Fitting a minibinder to an RND efflux pump membrane fusion protein

The surface this minibinder covers is made mostly of strands and loops. It includes a nonpolar stretch near the start of the chain, a leucine and a methionine followed by two threonines, and a more polar region with histidine, tyrosine and charged residues. It belongs to an RND efflux pump membrane fusion protein with a barrel-sandwich domain, from the FCB group of bacteria.

Target sequence, possibly a single domain: MSLLPKTTGALIRQVTPYTVHGQPYLQIHYSLVGAENEMREARLGTEAAYANIKDGDQVALYTLMNTVTKIEKVG

Starting binder, 87 residues: HSFLEILVDVFADAPRLSFDELRARVLRQYREHPDEIPEEEVRNFSIRFLVQADILTEEDYERLERMESAEEIIERYLRILEENYNQ

The two are predicted to dock like this:
């Protein structure tokens, strides 16, 4: 169900910073573990990720209502 | 972040509840929260979430910025979500 809170494993593929209304965000491209041909995108306030998030990182994505709300590094 | 915790707790039941019921539960938990959740926390979270979901119009941004009641903000935020979820 797209409304449910979820945690999902993913591989970060690209991180691009930008701003909206004077606040910092990251555009994050990722793929789910085991589905590398399914590129996905999330937008995330910088406070909801960890410092120096970069391509190649393995992460846990937390979603609410099909929107990523937090990313944590695995391990 | 107390407002996010309310949303996560309420929406864990989403498969069994209508959006009207989810909204009522969010408002009830906000009102009954043992610590007062600051209006500014509710506003900032709502705006961040709607930007992250790519569903915040400039009109709604300006409206949310001007609102003076946390419950008013919650009502508008959840309405925006419902309208975009049900499409």
């Amino acid at each position: 169900m797209s409304l449910l809170p979820k945690t999902t494993g993913a591989l970060i593929r690209q991180v691009t910073p930008y701003t909206v209304h004077g606040q910092p965000y990251l555009q994050i491209h990722y793929s789910l573990v085991g589905a590398e041909n399914e590129m996905r995108e999330a937008r995330l306030g910088t406070e909801a990720a960890y410092a120096n998030i970069k391509d190649g990182d393995q992460v846990a994505l937390y979603t609410l209502m099909n929107t990523v709300t937090k990313i944590e590094k695995v391990g | 972040h107390s407002f996010l915790e309310i949303l996560v707790d309420v929406f864990a039941d989403a498969p069994r509840l209508s959006f009207d019921e989810l909204r009522a539960r969010v408002l009830r938990q906000y009102r009954e929260h043992p610590d007062e959740i600051p209006e500014e926390e509710v506003r900032n979270f709502s705006i961040r979430f709607l930007v992250q979901a790519d569903i915040l119009t400039e009109e709604d941004y300006e409206r949310l910025e001007r609102m003076e009641s946390a419950e008013e903000i919650i009502e508008r935020y959840l309405r925006i979500l419902e309208e975009n979820y049900n499409q």

All structures and binding changes here are computed predictions, not experimental observations. Each candidate is made from, and compared with, the best design so far, called the parent sequence.

The first candidate is Y77L, in the binder's fifth helix, where tyrosine grazes target M65. In the model, Y77L seems to enhance affinity, and it joins the parent sequence. Leucine makes no lasting target contact, binder R48 loses hydrogen bonds to target P24 and Y25, and binder F49 leaves M65. The contacts do not explain the gain.

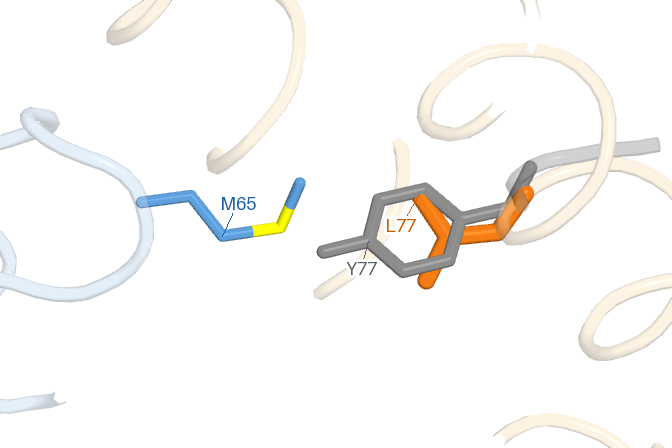
Y77L beside target M65, with the old side chain in gray, the new in orange and the target in blue. Throughout, dashed lines are the polar contacts of just the one model drawn; only those that persist from model to model count as bonds in the text.

Next comes A14S/Q52S. Binder A14, in the first helix, rests on target L3. Binder Q52, in the third, lies against target R43 and L44 and hydrogen bonds to the backbone of G45 and V68. Modelled with the target, this variant is seemingly a stronger binder, and both substitutions are kept. S14 still touches L3, S52 hydrogen bonds with R43, including its backbone, and binder F11 gains target P5, although binder D54 loses its salt bridge to R43. A smaller residue at 52 may let the helix settle differently, but neither substitution can take sole credit.

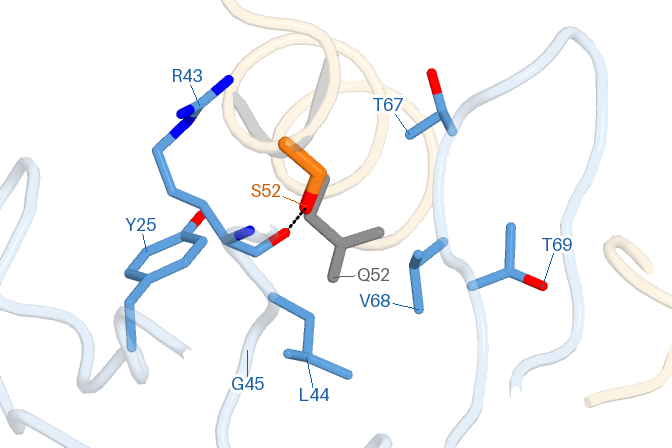
Q52S among target Y25, R43 to G45 and T67 to T69.

F49M replaces a third-helix phenylalanine that lies across target L64, T67 and T69. Predicted affinity is about the same, and the parent sequence stays. Methionine reaches the same residues, suggesting that another large nonpolar side chain can do the ring's job.

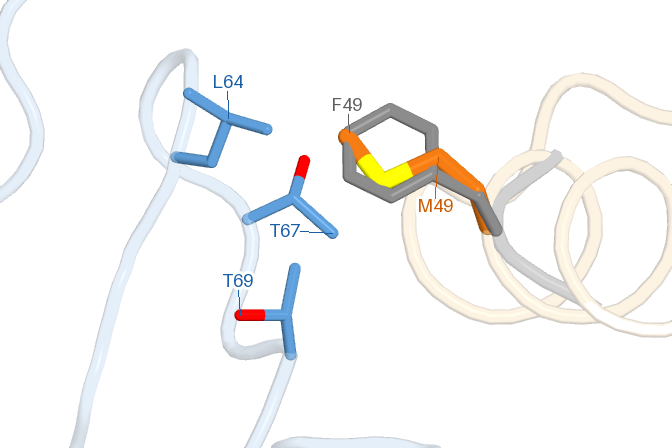
F49M with target L64, T67 and T69.

L7Y/A12S alters the first helix, where L7 sits against target L64 and A12 skims target L4 and P5. In silico, the pair should lower affinity, so it is dropped. Both positions keep their partners, leaving the cause unclear, though a bulkier, more polar tyrosine may suit L64 less well.

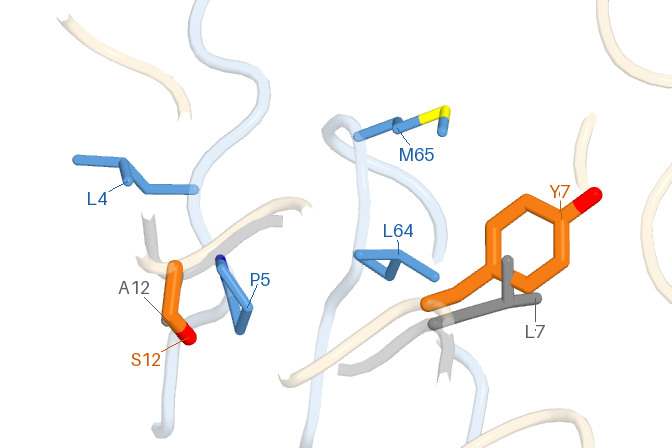
L7Y/A12S with target L4, P5, L64 and M65.

In V8I/I47T, the first-helix valine touches target P5 and the third-helix isoleucine only brushes target Y25. The model's call is that binding is down, and the candidate is set aside. The new residues make similar contacts and binder R48 regains the backbone of target P24, but binder F11 and F19 lose target P5 and L3, respectively. Looser nonpolar packing may be the cost.

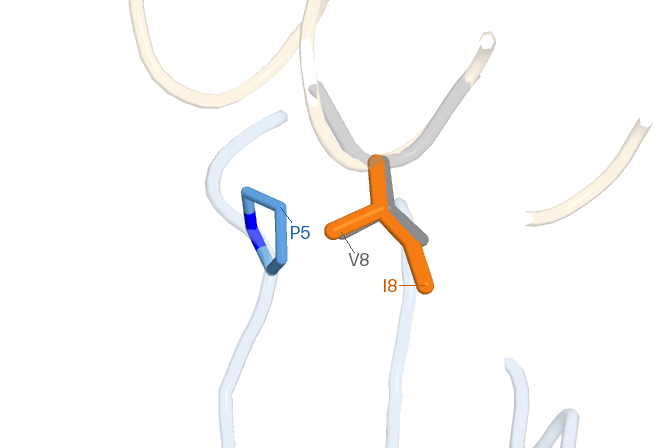
V8I next to target P5.

A53W/N84I changes a third-helix alanine that meets target T67 and a fifth-helix asparagine that grazes target M1. The prediction flags a possible large loss of affinity, and neither is kept. W53 touches target M1, M65, N66 and T67 and hydrogen bonds to T67, so a longer contact list is no guarantee of a better design. Tryptophan may be too bulky here, though N84I could contribute.

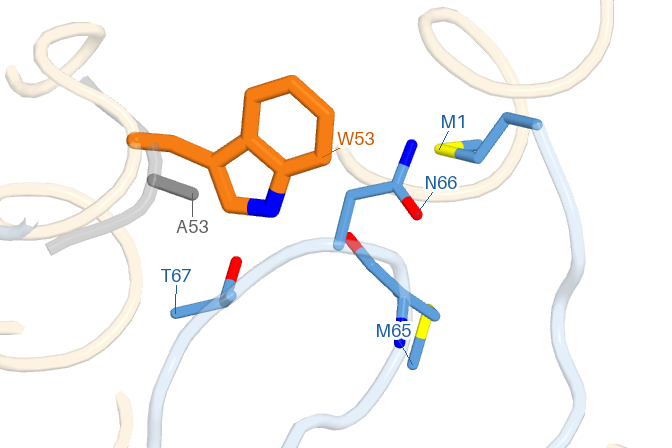
A53W with target M1, M65, N66 and T67.

S14N/L56K replaces the serine on target L3 and a loop leucine at the edge of target H21. The pair seems to diminish predicted affinity and is discarded. Neither new residue holds a target contact. Those losses may outweigh the contacts gained by binder A12, F19 and R48.

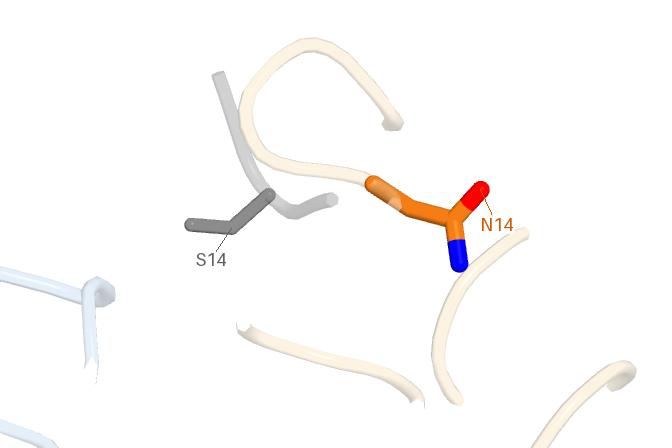
S14N, with the old binder laid onto the new pose and no target residue near enough to draw.

L7K puts lysine in place of the leucine against target L64. The modelled variant is seemingly a far weaker binder, so leucine stays. Lysine finds no stable partner, and binder L4, S14 and R48 lose their packing on target T69, L3 and Y25, respectively, although binder F49 and Y85 gain target M65. A charge probably suits this nonpolar spot poorly and shifts the wider interface.

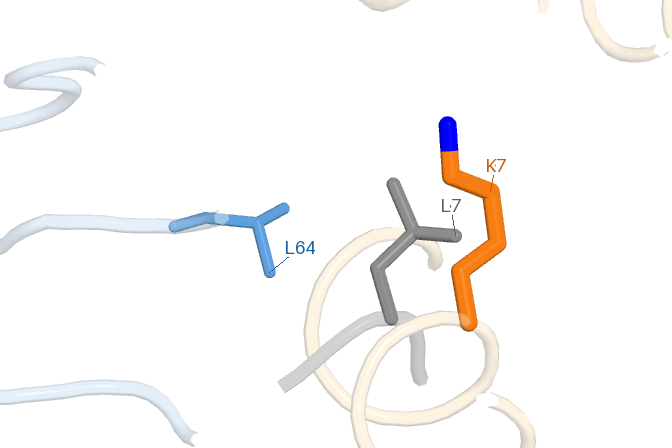
L7K beside target L64.

H1Q changes the binder's first residue, which has no persistent contact with the target. Computed affinity is essentially maintained, and the parent sequence is unchanged. Glutamine has no partner either, which likely explains the indifference.

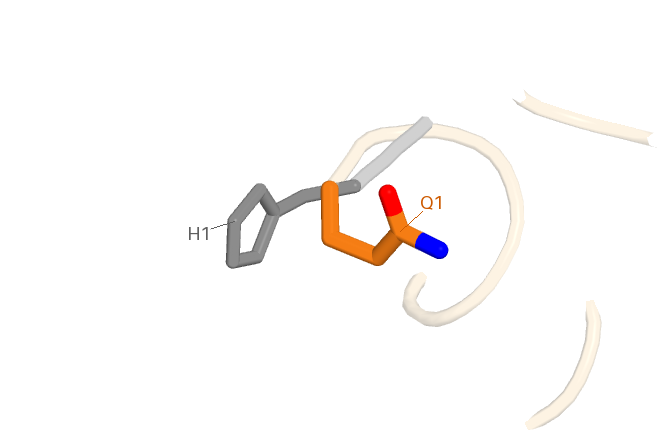
H1Q, with no target residue close enough to show.

L7I/P15N/R48H/E58R spans three helices. Binder L7 and P15 touch target L64 and L4, respectively, and binder E58 hydrogen bonds to target H21. Binder R48 lies on target Y25, hydrogen bonds to Q23 and forms a salt bridge with E47. In silico, the set should lower affinity sharply, and it is rejected. N15 keeps its partner, but I7 scarcely reaches L64 and R58 lets go of H21. H48 stays on Y25, with a hydrogen bond to E47 replacing the salt bridge. Several weakened contacts probably add up.

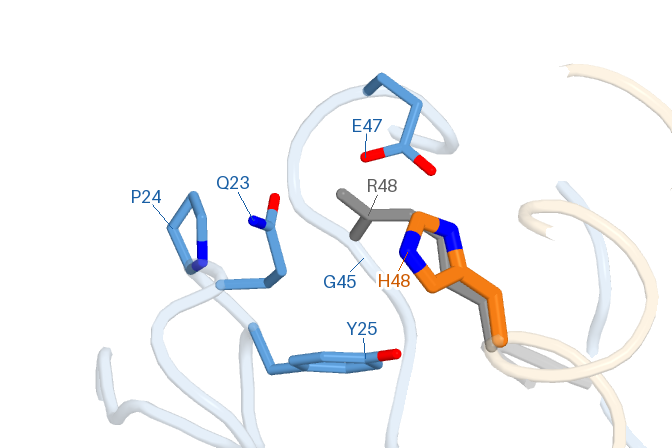
R48H with target Q23, P24, Y25, G45 and E47.

In V8N/S69T/R76H/Y85F, binder V8 touches target P5, and Y85, in the fifth helix, rests on target M1 and L3. Binder S69, in a loop, and R76, in the fifth helix, have no regular target partner. The model's call is that binding is up, making this the parent sequence. N8 keeps P5, while T69 and H76 remain unengaged. F85 meets target M1 and M65, binder F49 also gains M65, and binder R48 adds target G45 and a hydrogen bond to the P24 backbone. Better nonpolar cover for M65 is a plausible reason, though no substitution is isolated.

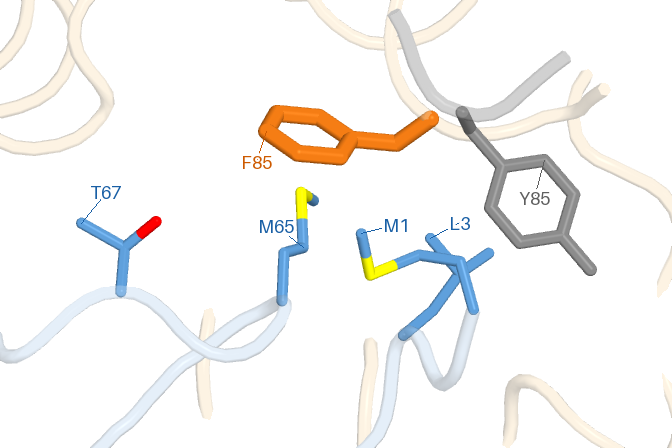
Y85F with target M1, L3, M65 and T67.

F19I/F49V/Y61F/F85H changes four aromatic residues. Binder F19 brushes target L3, F49 spans target L64, M65, T67 and T69, Y61 leans on target H21, and F85 covers target M1 and M65. The prediction flags a possible severe loss of affinity, and the parent sequence stands. The model cannot place this binder reliably, so its contacts are unknown. Reduced nonpolar surface at 49 and 85 is one possible cause.

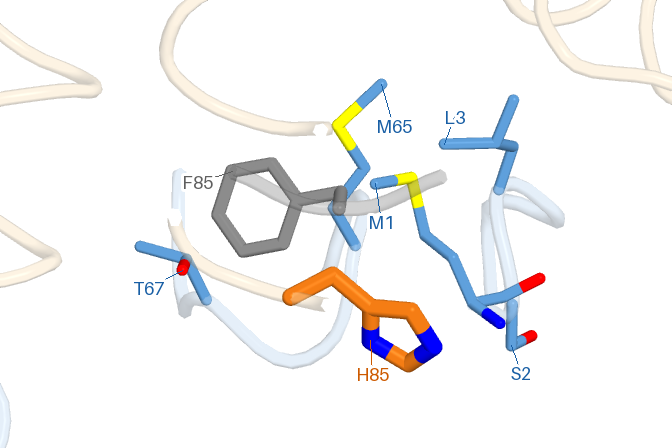
F85H with target M1, S2, L3, M65 and T67.

E41S/S52G replaces a third-helix glutamate with no lasting target contact and the serine bonded to the backbone of target R43. The pair seems to leave predicted affinity intact and is not adopted. S41 stays unengaged, G52 only grazes target R43 and T67, and binder R48 loses its bond to target P24. These hydrogen bonds appear dispensable here.

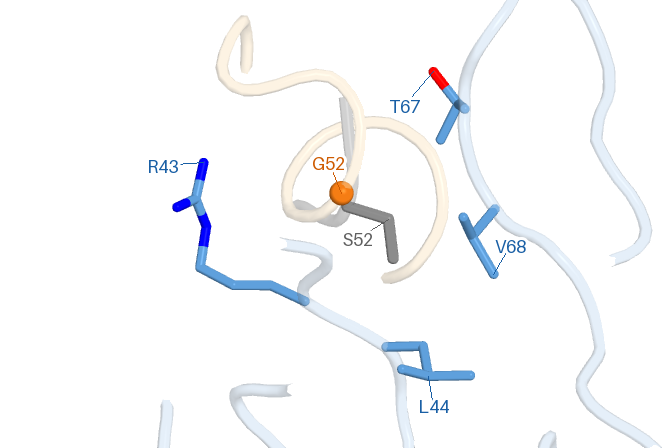
S52G, from E41S/S52G, with target R43, L44, T67 and V68.

F49K/E58G/Y61W/L81R involves two regions. Binder F49 covers the patch around target L64 and M65, binder L81 also touches M65, and E58 and Y61, in the fourth helix, engage target H21. Modelled with the target, the variant is seemingly a much weaker binder and is dropped. No trustworthy arrangement of the complex emerges, so it is only an inference that positive charges beside nonpolar M65 are costly.

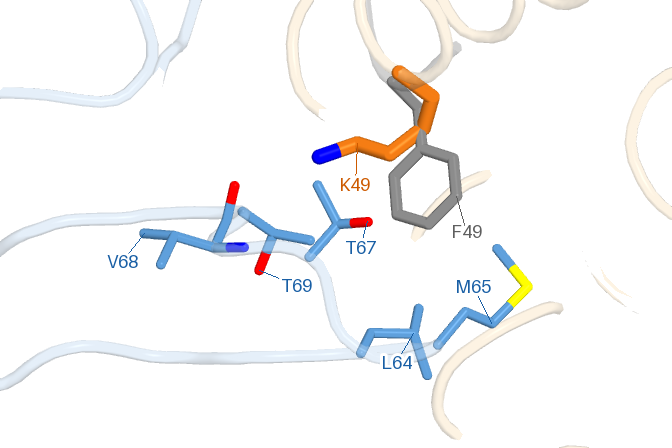
F49K with target L64, M65 and T67 to T69.

S52G now appears alone, removing the serine that bonds to target R43. Predicted affinity is roughly maintained, and the parent sequence keeps serine. Glycine again just skims target R43 and T67, suggesting that serine's hydrogen bond adds little and that E41S was not masking a loss.

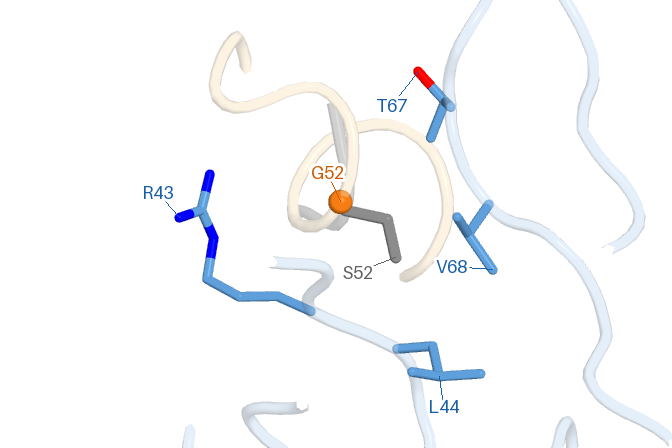
S52G alone, with target R43, L44, T67 and V68.

L22K/E58D changes a second-helix leucine that grazes target L3 and the glutamate bonded to target H21. In silico, the pair should lower affinity, and it is not kept. K22 has no stable target contact, and the shorter D58 hardly reaches H21. Binder N8 loses target P5, and binder F11 loses target L3 and P5. Either the missing hydrogen bond or the disturbed packing could be responsible.

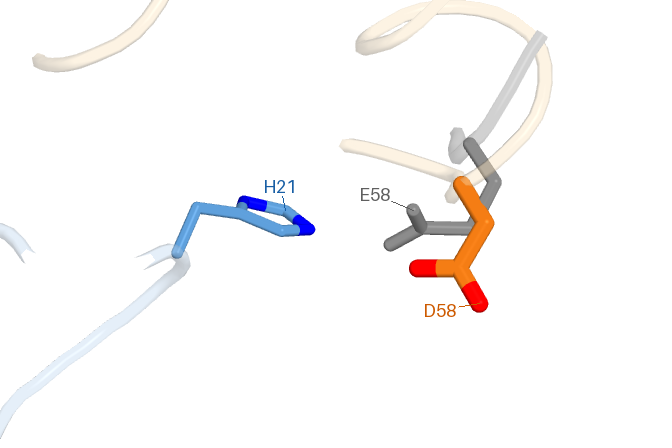
E58D beside target H21.

The best design overall carries V8N/A14S/Q52S/S69T/R76H/Y77L/Y85F. It has a confidently modelled interface and is predicted to bind far better than the start.

Final sequence: HSFLEILNDVFADSPRLSFDELRARVLRQYREHPDEIPEEEVRNFSIRFLVSADILTEEDYERLERMETAEEIIEHLLRILEENFNQ

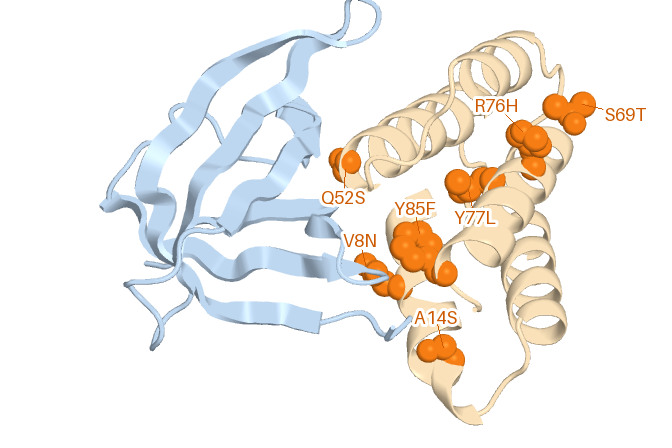
The final complex, with the target in pale blue, the binder in pale orange and side chains that differ from the start as orange spheres.

The predictions favor a nonpolar binder face over the target's M1 to P5 stretch and its L64/M65 patch, supplied by binder L7, F11, P15, F49, L81 and F85. Leucine fares best of the residues tried at 7, while 49 accepts phenylalanine or methionine. On the more polar side, they favor keeping arginine at 48 for target Y25 and E47, and glutamate at 58 with tyrosine at 61 for target H21. Binder V51 covers target V20 and Y25 but, like F11, is never varied. Small residues appear to suit 14, 52 and 53, with serine or glycine serving at 52.

The clearest thing to avoid is lysine at binder position 7. Candidates with several substitutions also argue, less directly, against positive charge at 49 or 81, bulk at 53, and shorter side chains at 48 and 58.